# Side-chain changes in a minibinder against a putative pre-16S rRNA nuclease

The target is a putative pre-16S rRNA nuclease from Planctomycetia, possibly a single domain of it.

Target sequence: MSHEAESSNPVSDPIPDSGRVIGIDFGTARIGIAVSDPGQSIASPLEIRQVQNQNSDGNYFQQLVKTETAVGFVVGLPVHMSGDESKKSREAVAFGQWLHEITERPVAFHDERFSTAMAKEICSQLGLKGPKRKTHLDKIAAQVILASWLELEDRNQNLPKSLDSNQ

Starting binder: SEEEKEELLEKILELIITLIINAKATERLRKRAERRGDEKKANMFKRRKKALEKGIKSLKELLAKIAAQ

Co-folded model of the target and the binder:
């Protein structure tokens, strides 16, 4: 009798409460990347990766997990709305599922609404406007996603209900 | 050069943003440690937040000084 650990749902697998976590701001052209300390208390910016192809990107993320000794990923979800934003949410979920498949690390999803609010608050405090505001939001998006996730009291139950069959 | 000045101002601003994000996260961790009764961690996070706030202030002063040149 074989036991196959069939497709774990990334949402159902908890990220360990110690070890480095990688934060992801997924985009079709660019992927923002942040990393936590091993104590999971501080998020730092790491890199913006230009999307290349599945083989090159896969090797990159597999190596990143090894280099950082990462215990999991947090992938940002665009604001859940009807229409086109549901498509972006599905793309982010698909990317997180792919990360789980190639790295065998748990993946959590974090609603960007809270991350966007924090980024806007910071930009307002610093008086950033126009193109500079947008540029800074893009550069720190993954960091904000990860920092916001690290602040949550119940991290491992953060996927918003939308189209999920677990109703 | 003016281009070098702009690049430096941008890097300082990015660092300020990073420190602000980390200070907000540290404050929430301090509160969580207090709720758990972990006074040692709570005091550690309190000191860390204060250090971050001092760094933010110093970097804002540096940013203003360079921008005035």
């Amino acid at each position: 009798m074989s036991h196959e650990a069939e497709s774990s749902n990334p949402v159902s697998d908890p990220i360990p409460d110690s070890g480095r976590v990688i934060g992801i701001d997924f985009g079709t052209a660019r992927i923002g990347i942040a990393v936590s300390d091993p104590g999971q208390s501080i998020a730092s910016p790491l890199e913006i990766r230009q999307v290349q192809n599945q083989n090159s990107d896969g090797n990159y993320f597999q190596q990143l997990v090894k280099t950082e000794t990462a215990v999991g990923f947090v992938v940002g979800l665009p604001v859940h709305m009807s229409g086109d934003e549901s498509k972006k949410s599905r793309e982010a979920v698909a990317f997180g599922q792919w990360l789980h498949e190639i790295t065998e690390r748990p993946v959590a999803f974090h609603d960007e609404r809270f991350s966007t609010a924090m980024a806007k608050e910071i930009c307002s405090q610093l008086g950033l406007k126009g193109p500079k505001r947008k540029t800074h939001l893009d550069k720190i998006a993954a960091q904000v996603i990860l920092a916001s996730w690290l602040e949550l009291e119940d991290r491992n139950q953060n996927l918003p209900k939308s189209l999920d069959s677990n109703q | 050069s003016e281009e070098e000045k702009e690049e430096l101002l941008e890097k300082i601003l990015e660092l300020i943003i990073t420190l602000i994000i980390n200070a907000k996260a540290t404050e929430r961790l301090r509160k969580r440690a207090e709720r758990r009764g972990d006074e040692k961690k709570a005091n550690m996070f309190k000191r860390r937040k204060k250090a971050l706030e001092k760094g933010i202030k110093s970097l804002k002063e540096l940013l203003a000084k360079i921008a005035a040149q």

All structures and binding effects described here are computed, and none has been measured.

## Round 1: N22V and R32W

The N22V/R32W variant is predicted to bind far worse than the starting design, which remains the reference. In the binder's first helix, Asn22 rests against target Ile42 and Arg32 grazes target Leu152. Both polar side chains become hydrophobic, but the variant cannot be placed reliably, so neither change can be singled out.

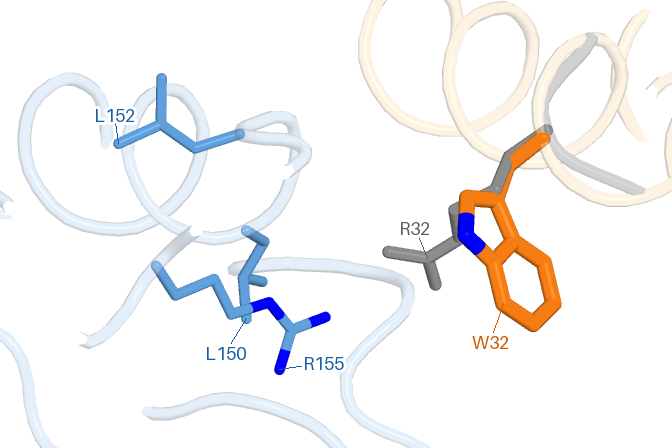
R32W overlaid on the earlier pose near target Leu150, Leu152 and Arg155, with the old side chain gray, the new one orange and target residues blue. Throughout, dashed lines are the polar contacts of just the one model drawn; some don't hold up in repeat predictions, and the text doesn't count them.

## Round 2: R35K and R48M

Comparing R35K/R48M with the reference, the predicted advantage lies with the reference. Binder Arg35 only brushes target Glu153, and Arg48, in the second helix, brushes target Ser41 and Ile42. Such light contacts do not explain the loss, and the variant's position is uncertain.

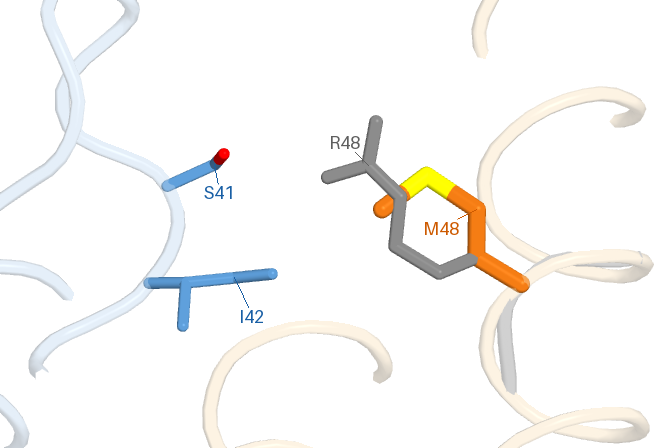
R48M overlaid on the earlier pose beside target Ser41 and Ile42.

## Round 3: E6Y, I17L and R28V

Introducing E6Y, I17L and R28V sharply decreases predicted affinity. Binder Glu6 has no stable partner, but Ile17 nestles among target Ile122, Leu126, His136 and Ile140, and Arg28 hydrogen-bonds to the backbone of target Glu151. No dependable complex emerges. Valine's side chain cannot form that bond, and leucine's different branching may fit less well.

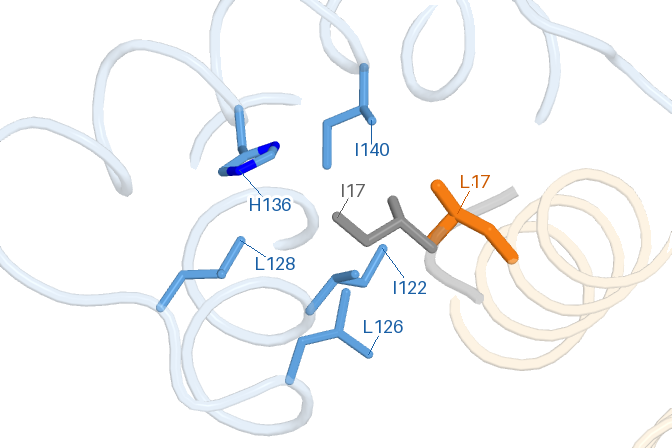
I17L among target Ile122, Leu126, His136 and Ile140.

## Round 4: I20L, N22D and R48H

With I20L, N22D and R48H, modelled binding is much weaker. The changes reshape binder Ile20, which covers target Ile122 and Leu126, add negative charge beside target Ile42, and replace the peripheral Arg48. Without a trustworthy structure, their effects cannot be separated.

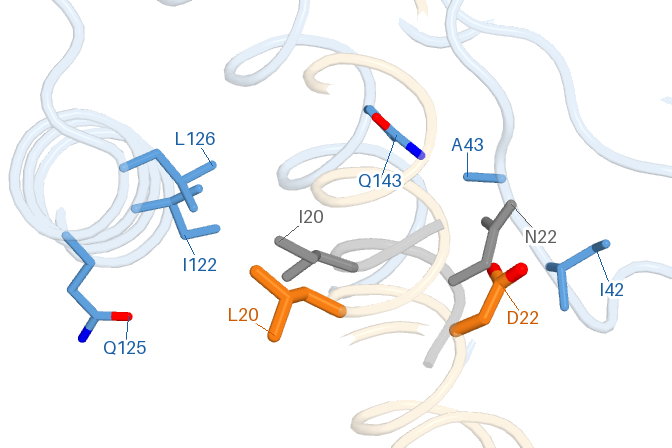
I20L and N22D with target Ile42, Ile122 and Leu126.

## Round 5: I17L, I21A and R28Y

Set against I17L/I21A/R28Y, the reference holds a large predicted advantage. Binder Ile21 lies against target Ile122, Gln143 and Val144, and alanine probably leaves a gap there. The variant, which also alters Ile17 and Arg28, finds no convincing placement.

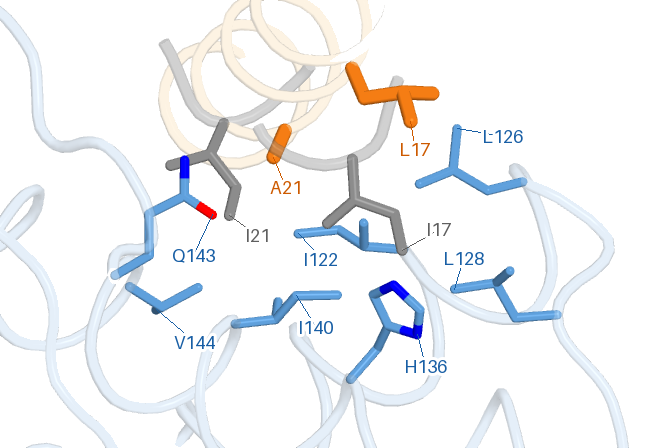
I17L and I21A facing target Ile122, Ile140, Gln143 and Val144.

## Round 6: R48Q

Introducing R48Q alone lowers predicted affinity. Glutamine skims target Ser41 and Ile42 just as arginine does, so the contacts offer no explanation. Positive charge may matter here, since every replacement tried at position 48 removes or greatly reduces it.

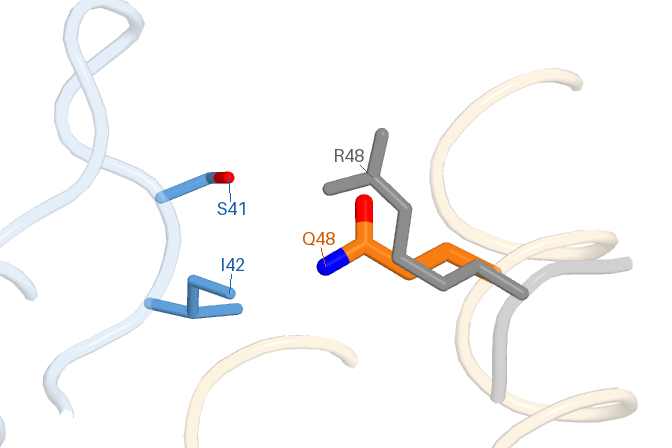
R48Q beside target Ser41 and Ile42.

## Round 7: E6P and E14D

The E6P/E14D variant is expected to bind about as well as the reference and is not adopted. Binder position 6 still lacks a steady partner, while Asp14, though shorter than glutamate, keeps the salt bridge to target Lys139. A new bridge from binder Arg32 to target Glu153 brings no evident net benefit.

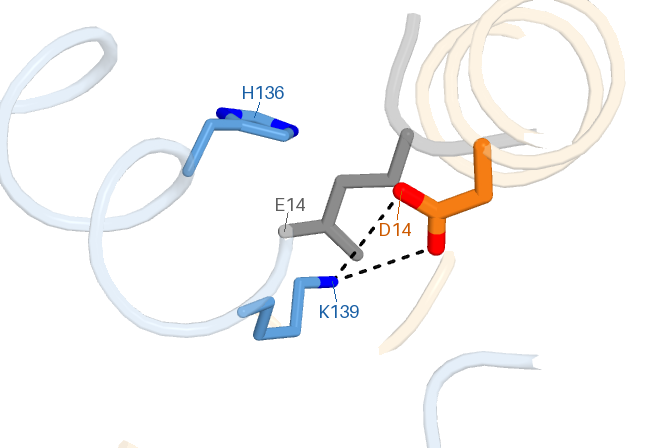
E14D near target His136 and Lys139.

## Round 8: N22K

Between N22K and the reference, the predicted advantage goes to the variant, which becomes the new reference. Where asparagine leans on target Ile42, lysine hydrogen-bonds to the backbone of Ser41 in the same loop. Its long, flexible side chain, ending in a charged donor, plausibly suits exposed loop backbone.

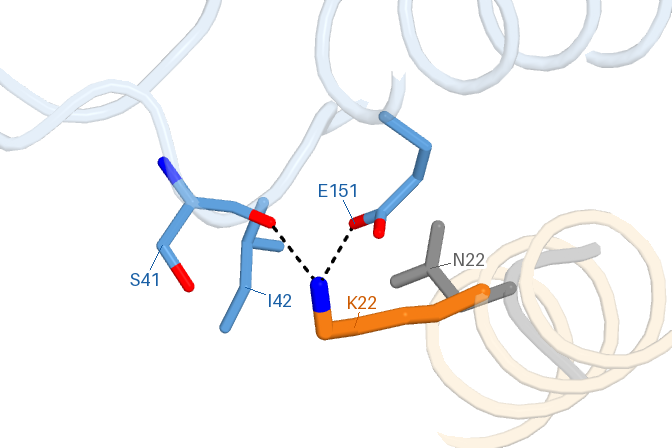
N22K with target Ser41, Ile42 and Glu151, the old binder overlaid on the new pose.

## Round 9: I17W and A25T

Introducing I17W and A25T increases predicted affinity, and both are carried forward. Binder Trp17 gives up isoleucine's contacts with target Ile122 and Leu126, keeps Ile140, reaches Pro45, Leu128, His136 and Lys139, and hydrogen-bonds to Gln143. Binder Ala25 scarcely meets target Glu151, whereas the larger threonine settles against both Ala147 and Glu151. Binder Arg28 also gains a hydrogen bond to target Ser148. Either change could account for the gain.

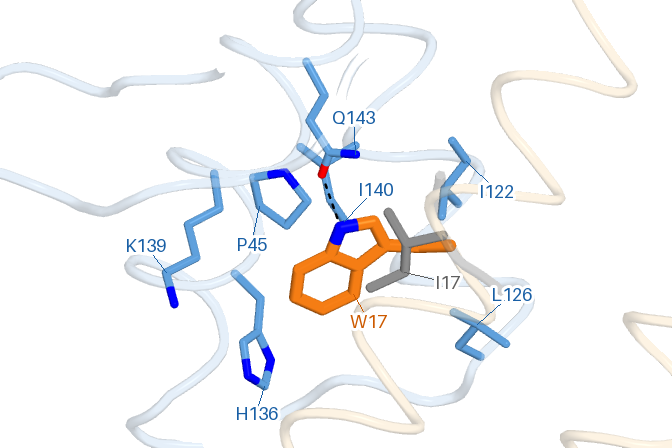
I17W among target Pro45, Ile122, His136, Ile140 and Gln143.

## Round 10: E14F, K22L and T25H

The variant bearing E14F, K22L and T25H is predicted to bind far worse, and its orientation is unresolved. Phenylalanine cannot supply binder Glu14's salt bridge to target Lys139, nor leucine the bond from Lys22 to target Ser41. Histidine may also crowd the space Thr25 fills beside target Ala147.

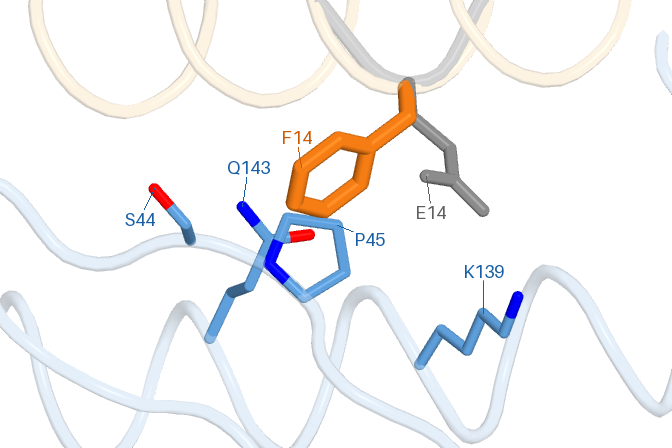
E14F overlaid on the earlier pose near target Pro45, Lys139 and Gln143.

## Round 11: W17I, L29Q and K40R

Weighing W17I/L29Q/K40R against the reference, the prediction favors the variant, and all three changes are kept. The restored Ile17 forgoes tryptophan's hydrogen bond but again fits among target Ile122, Leu126, His136 and Ile140, while binder Leu13 gains contact with His136. Binder Gln29 lies against target Glu151, which leucine only grazes; a polar amide may better suit this acidic neighbor. Position 40, in the second helix, has no lasting target contact with either residue. No single change is isolated, but tryptophan is evidently dispensable.

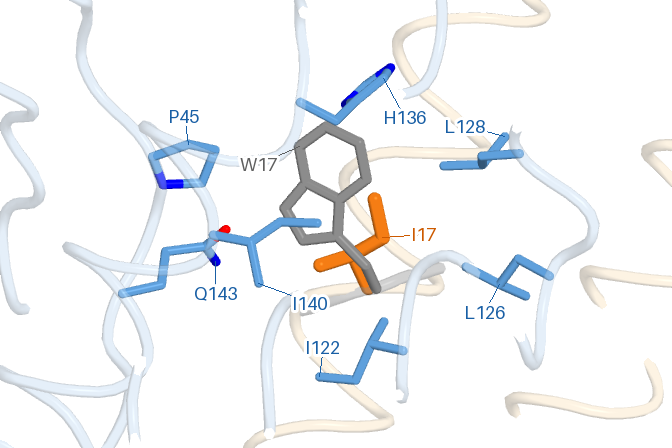
W17I among target Ile122, Leu126, His136 and Ile140.

## Round 12: K22L, T25R and R36K

Introducing K22L, T25R and R36K reduces predicted affinity. Binder Leu22 loses lysine's hydrogen bonds to target Ser41. Arg25 takes over the backbone bond and still meets target Glu151, but abandons Ala147. Lys36 fails to keep arginine's salt bridge to target Glu153.

Binder Lys24, Arg28 and Gln29 also lose their respective contacts with target Ile122, Ser148 and Glu151. A new bridge from binder Glu6 to target Lys132 apparently does not compensate.

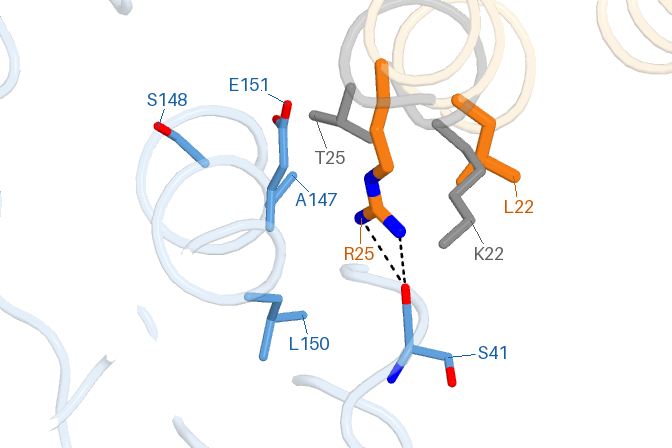
T25R and K22L near target Ser41, Ala147 and Glu151.

## Round 13: E14L, I17E and R32K

With E14L, I17E and R32K, the binder is expected to bind much more weakly. Leu14 cannot pair with target Lys139, Glu17 would put a charge in a largely hydrophobic patch, and Lys32 may not sustain arginine's bridge to target Glu151. These remain inferences, because no reliable binding mode emerges.

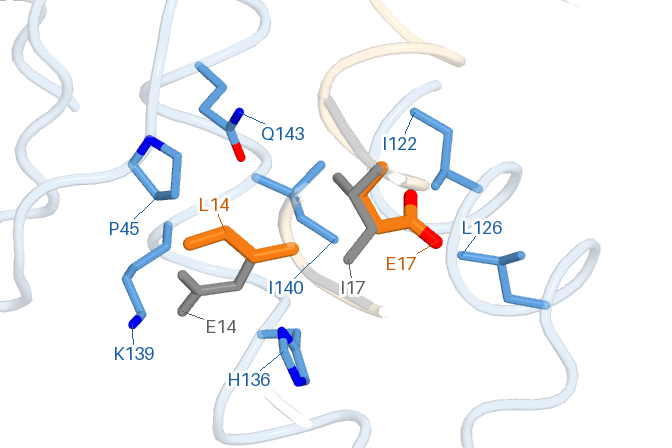
I17E and E14L overlaid on the earlier pose near target Ile122, Lys139 and Ile140.

## Round 14: I20K and R32K

Against I20K/R32K, the reference has a wide predicted lead. Binder Lys20 retains isoleucine's contacts with target Ile122 and Leu126 and adds a hydrogen bond to Gln125, yet holding a charge near nonpolar groups may be costly. Meanwhile, Lys32 trades the bridge to target Glu151 for a faint contact with Glu153, and binder Arg28 loses its bond to target Ser148.

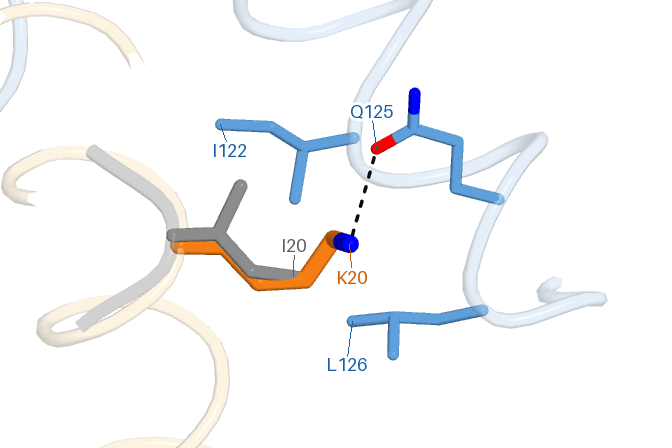
I20K beside target Ile122, Gln125 and Leu126.

## Round 15: I17A, I20T and I21W

Introducing I17A, I20T and I21W greatly decreases predicted affinity and leaves the complex ill-defined. All three original isoleucines meet target Ile122. Alanine and threonine offer less hydrophobic surface, while tryptophan may be too bulky beside target Gln143 and Val144.

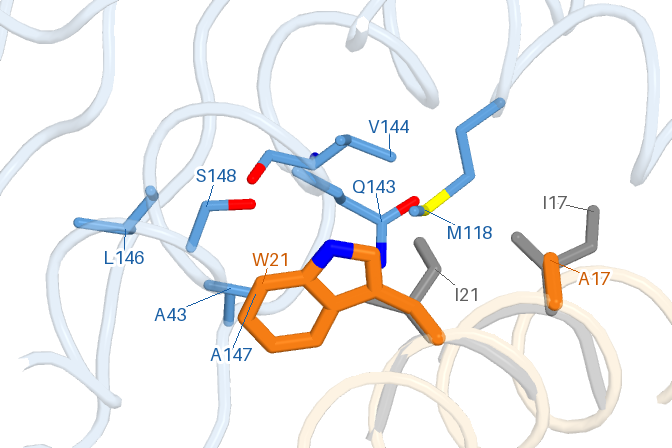
I21W and I17A overlaid on the earlier pose near target Met118, Gln143 and Val144.

## Round 16: E14P, I20L and Q29N

The E14P/I20L/Q29N variant is predicted to bind far worse, in a shifted pose. Binder Pro14 stays against target Pro45 and gains a backbone hydrogen bond to Gln143, but loses the Lys139 bridge and may distort the helix. Leu20 keeps only target Ile122, and the shorter Asn29 leaves Glu151, merely brushing Glu153.

Binder Ile17 moves from target Leu126 to Gln143, Ile21 moves from Gln143 to Met118 and Ala147, and binder Glu10 loses its bond to target His136. The new contacts seem poor substitutes.

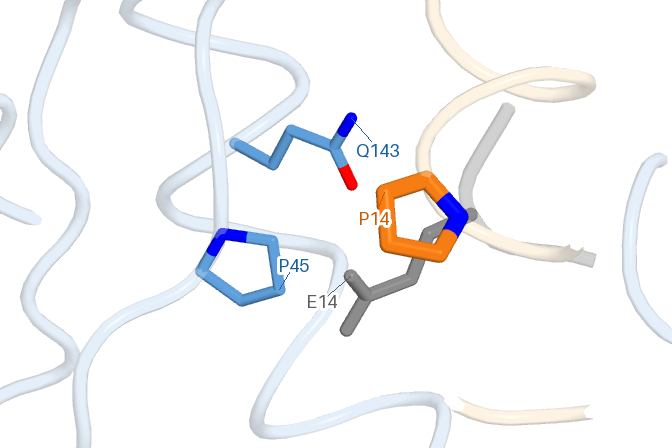
E14P with target Pro45 and Gln143, the old binder overlaid on the new pose.

## What the target asks of a binder

The best design comes from round 11 and carries N22K, A25T, L29Q and K40R. It has a confidently modelled interface and is predicted to bind far better than the start.

Final binder: SEEEKEELLEKILELIITLIIKAKTTERQRKRAERRGDERKANMFKRRKKALEKGIKSLKELLAKIAAQ

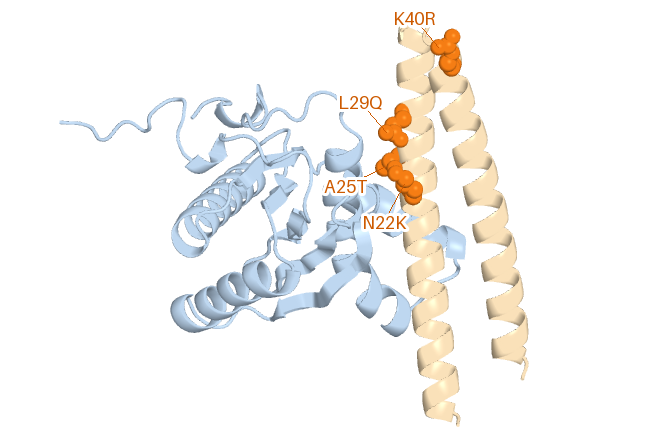
The final complex, with the target pale blue, the binder pale orange and side chains that differ from the start as orange spheres.

The predictions favor a first helix whose Ile17, Ile20 and Ile21 cover the hydrophobic surface around target Ile122, Leu126, Ile140 and Val144, flanked by binder Leu13 and Ile16. Position 17 also accommodates tryptophan, though the best design uses isoleucine.

Around this core, they favor complementary polar groups. Binder Glu10 bonds to target His136, an acid at 14 pairs with Lys139, Thr18 bonds to Gln143, Lys22 reaches Ser41, and Lys24 pairs with Glu121. Further along, the compact Thr25 sits against target Ala147, while Gln29 and the arginines at 28, 32 and 36 engage target Glu151 and Glu153.

The predictions disfavor small or charged residues in the core, loss of the acid at 14, hydrophobic residues at 22, lysine at 32 or 36, and replacement of Arg48. Most of these cautions rest on combined changes; only the benefit of N22K and the cost of R48Q are computed in isolation.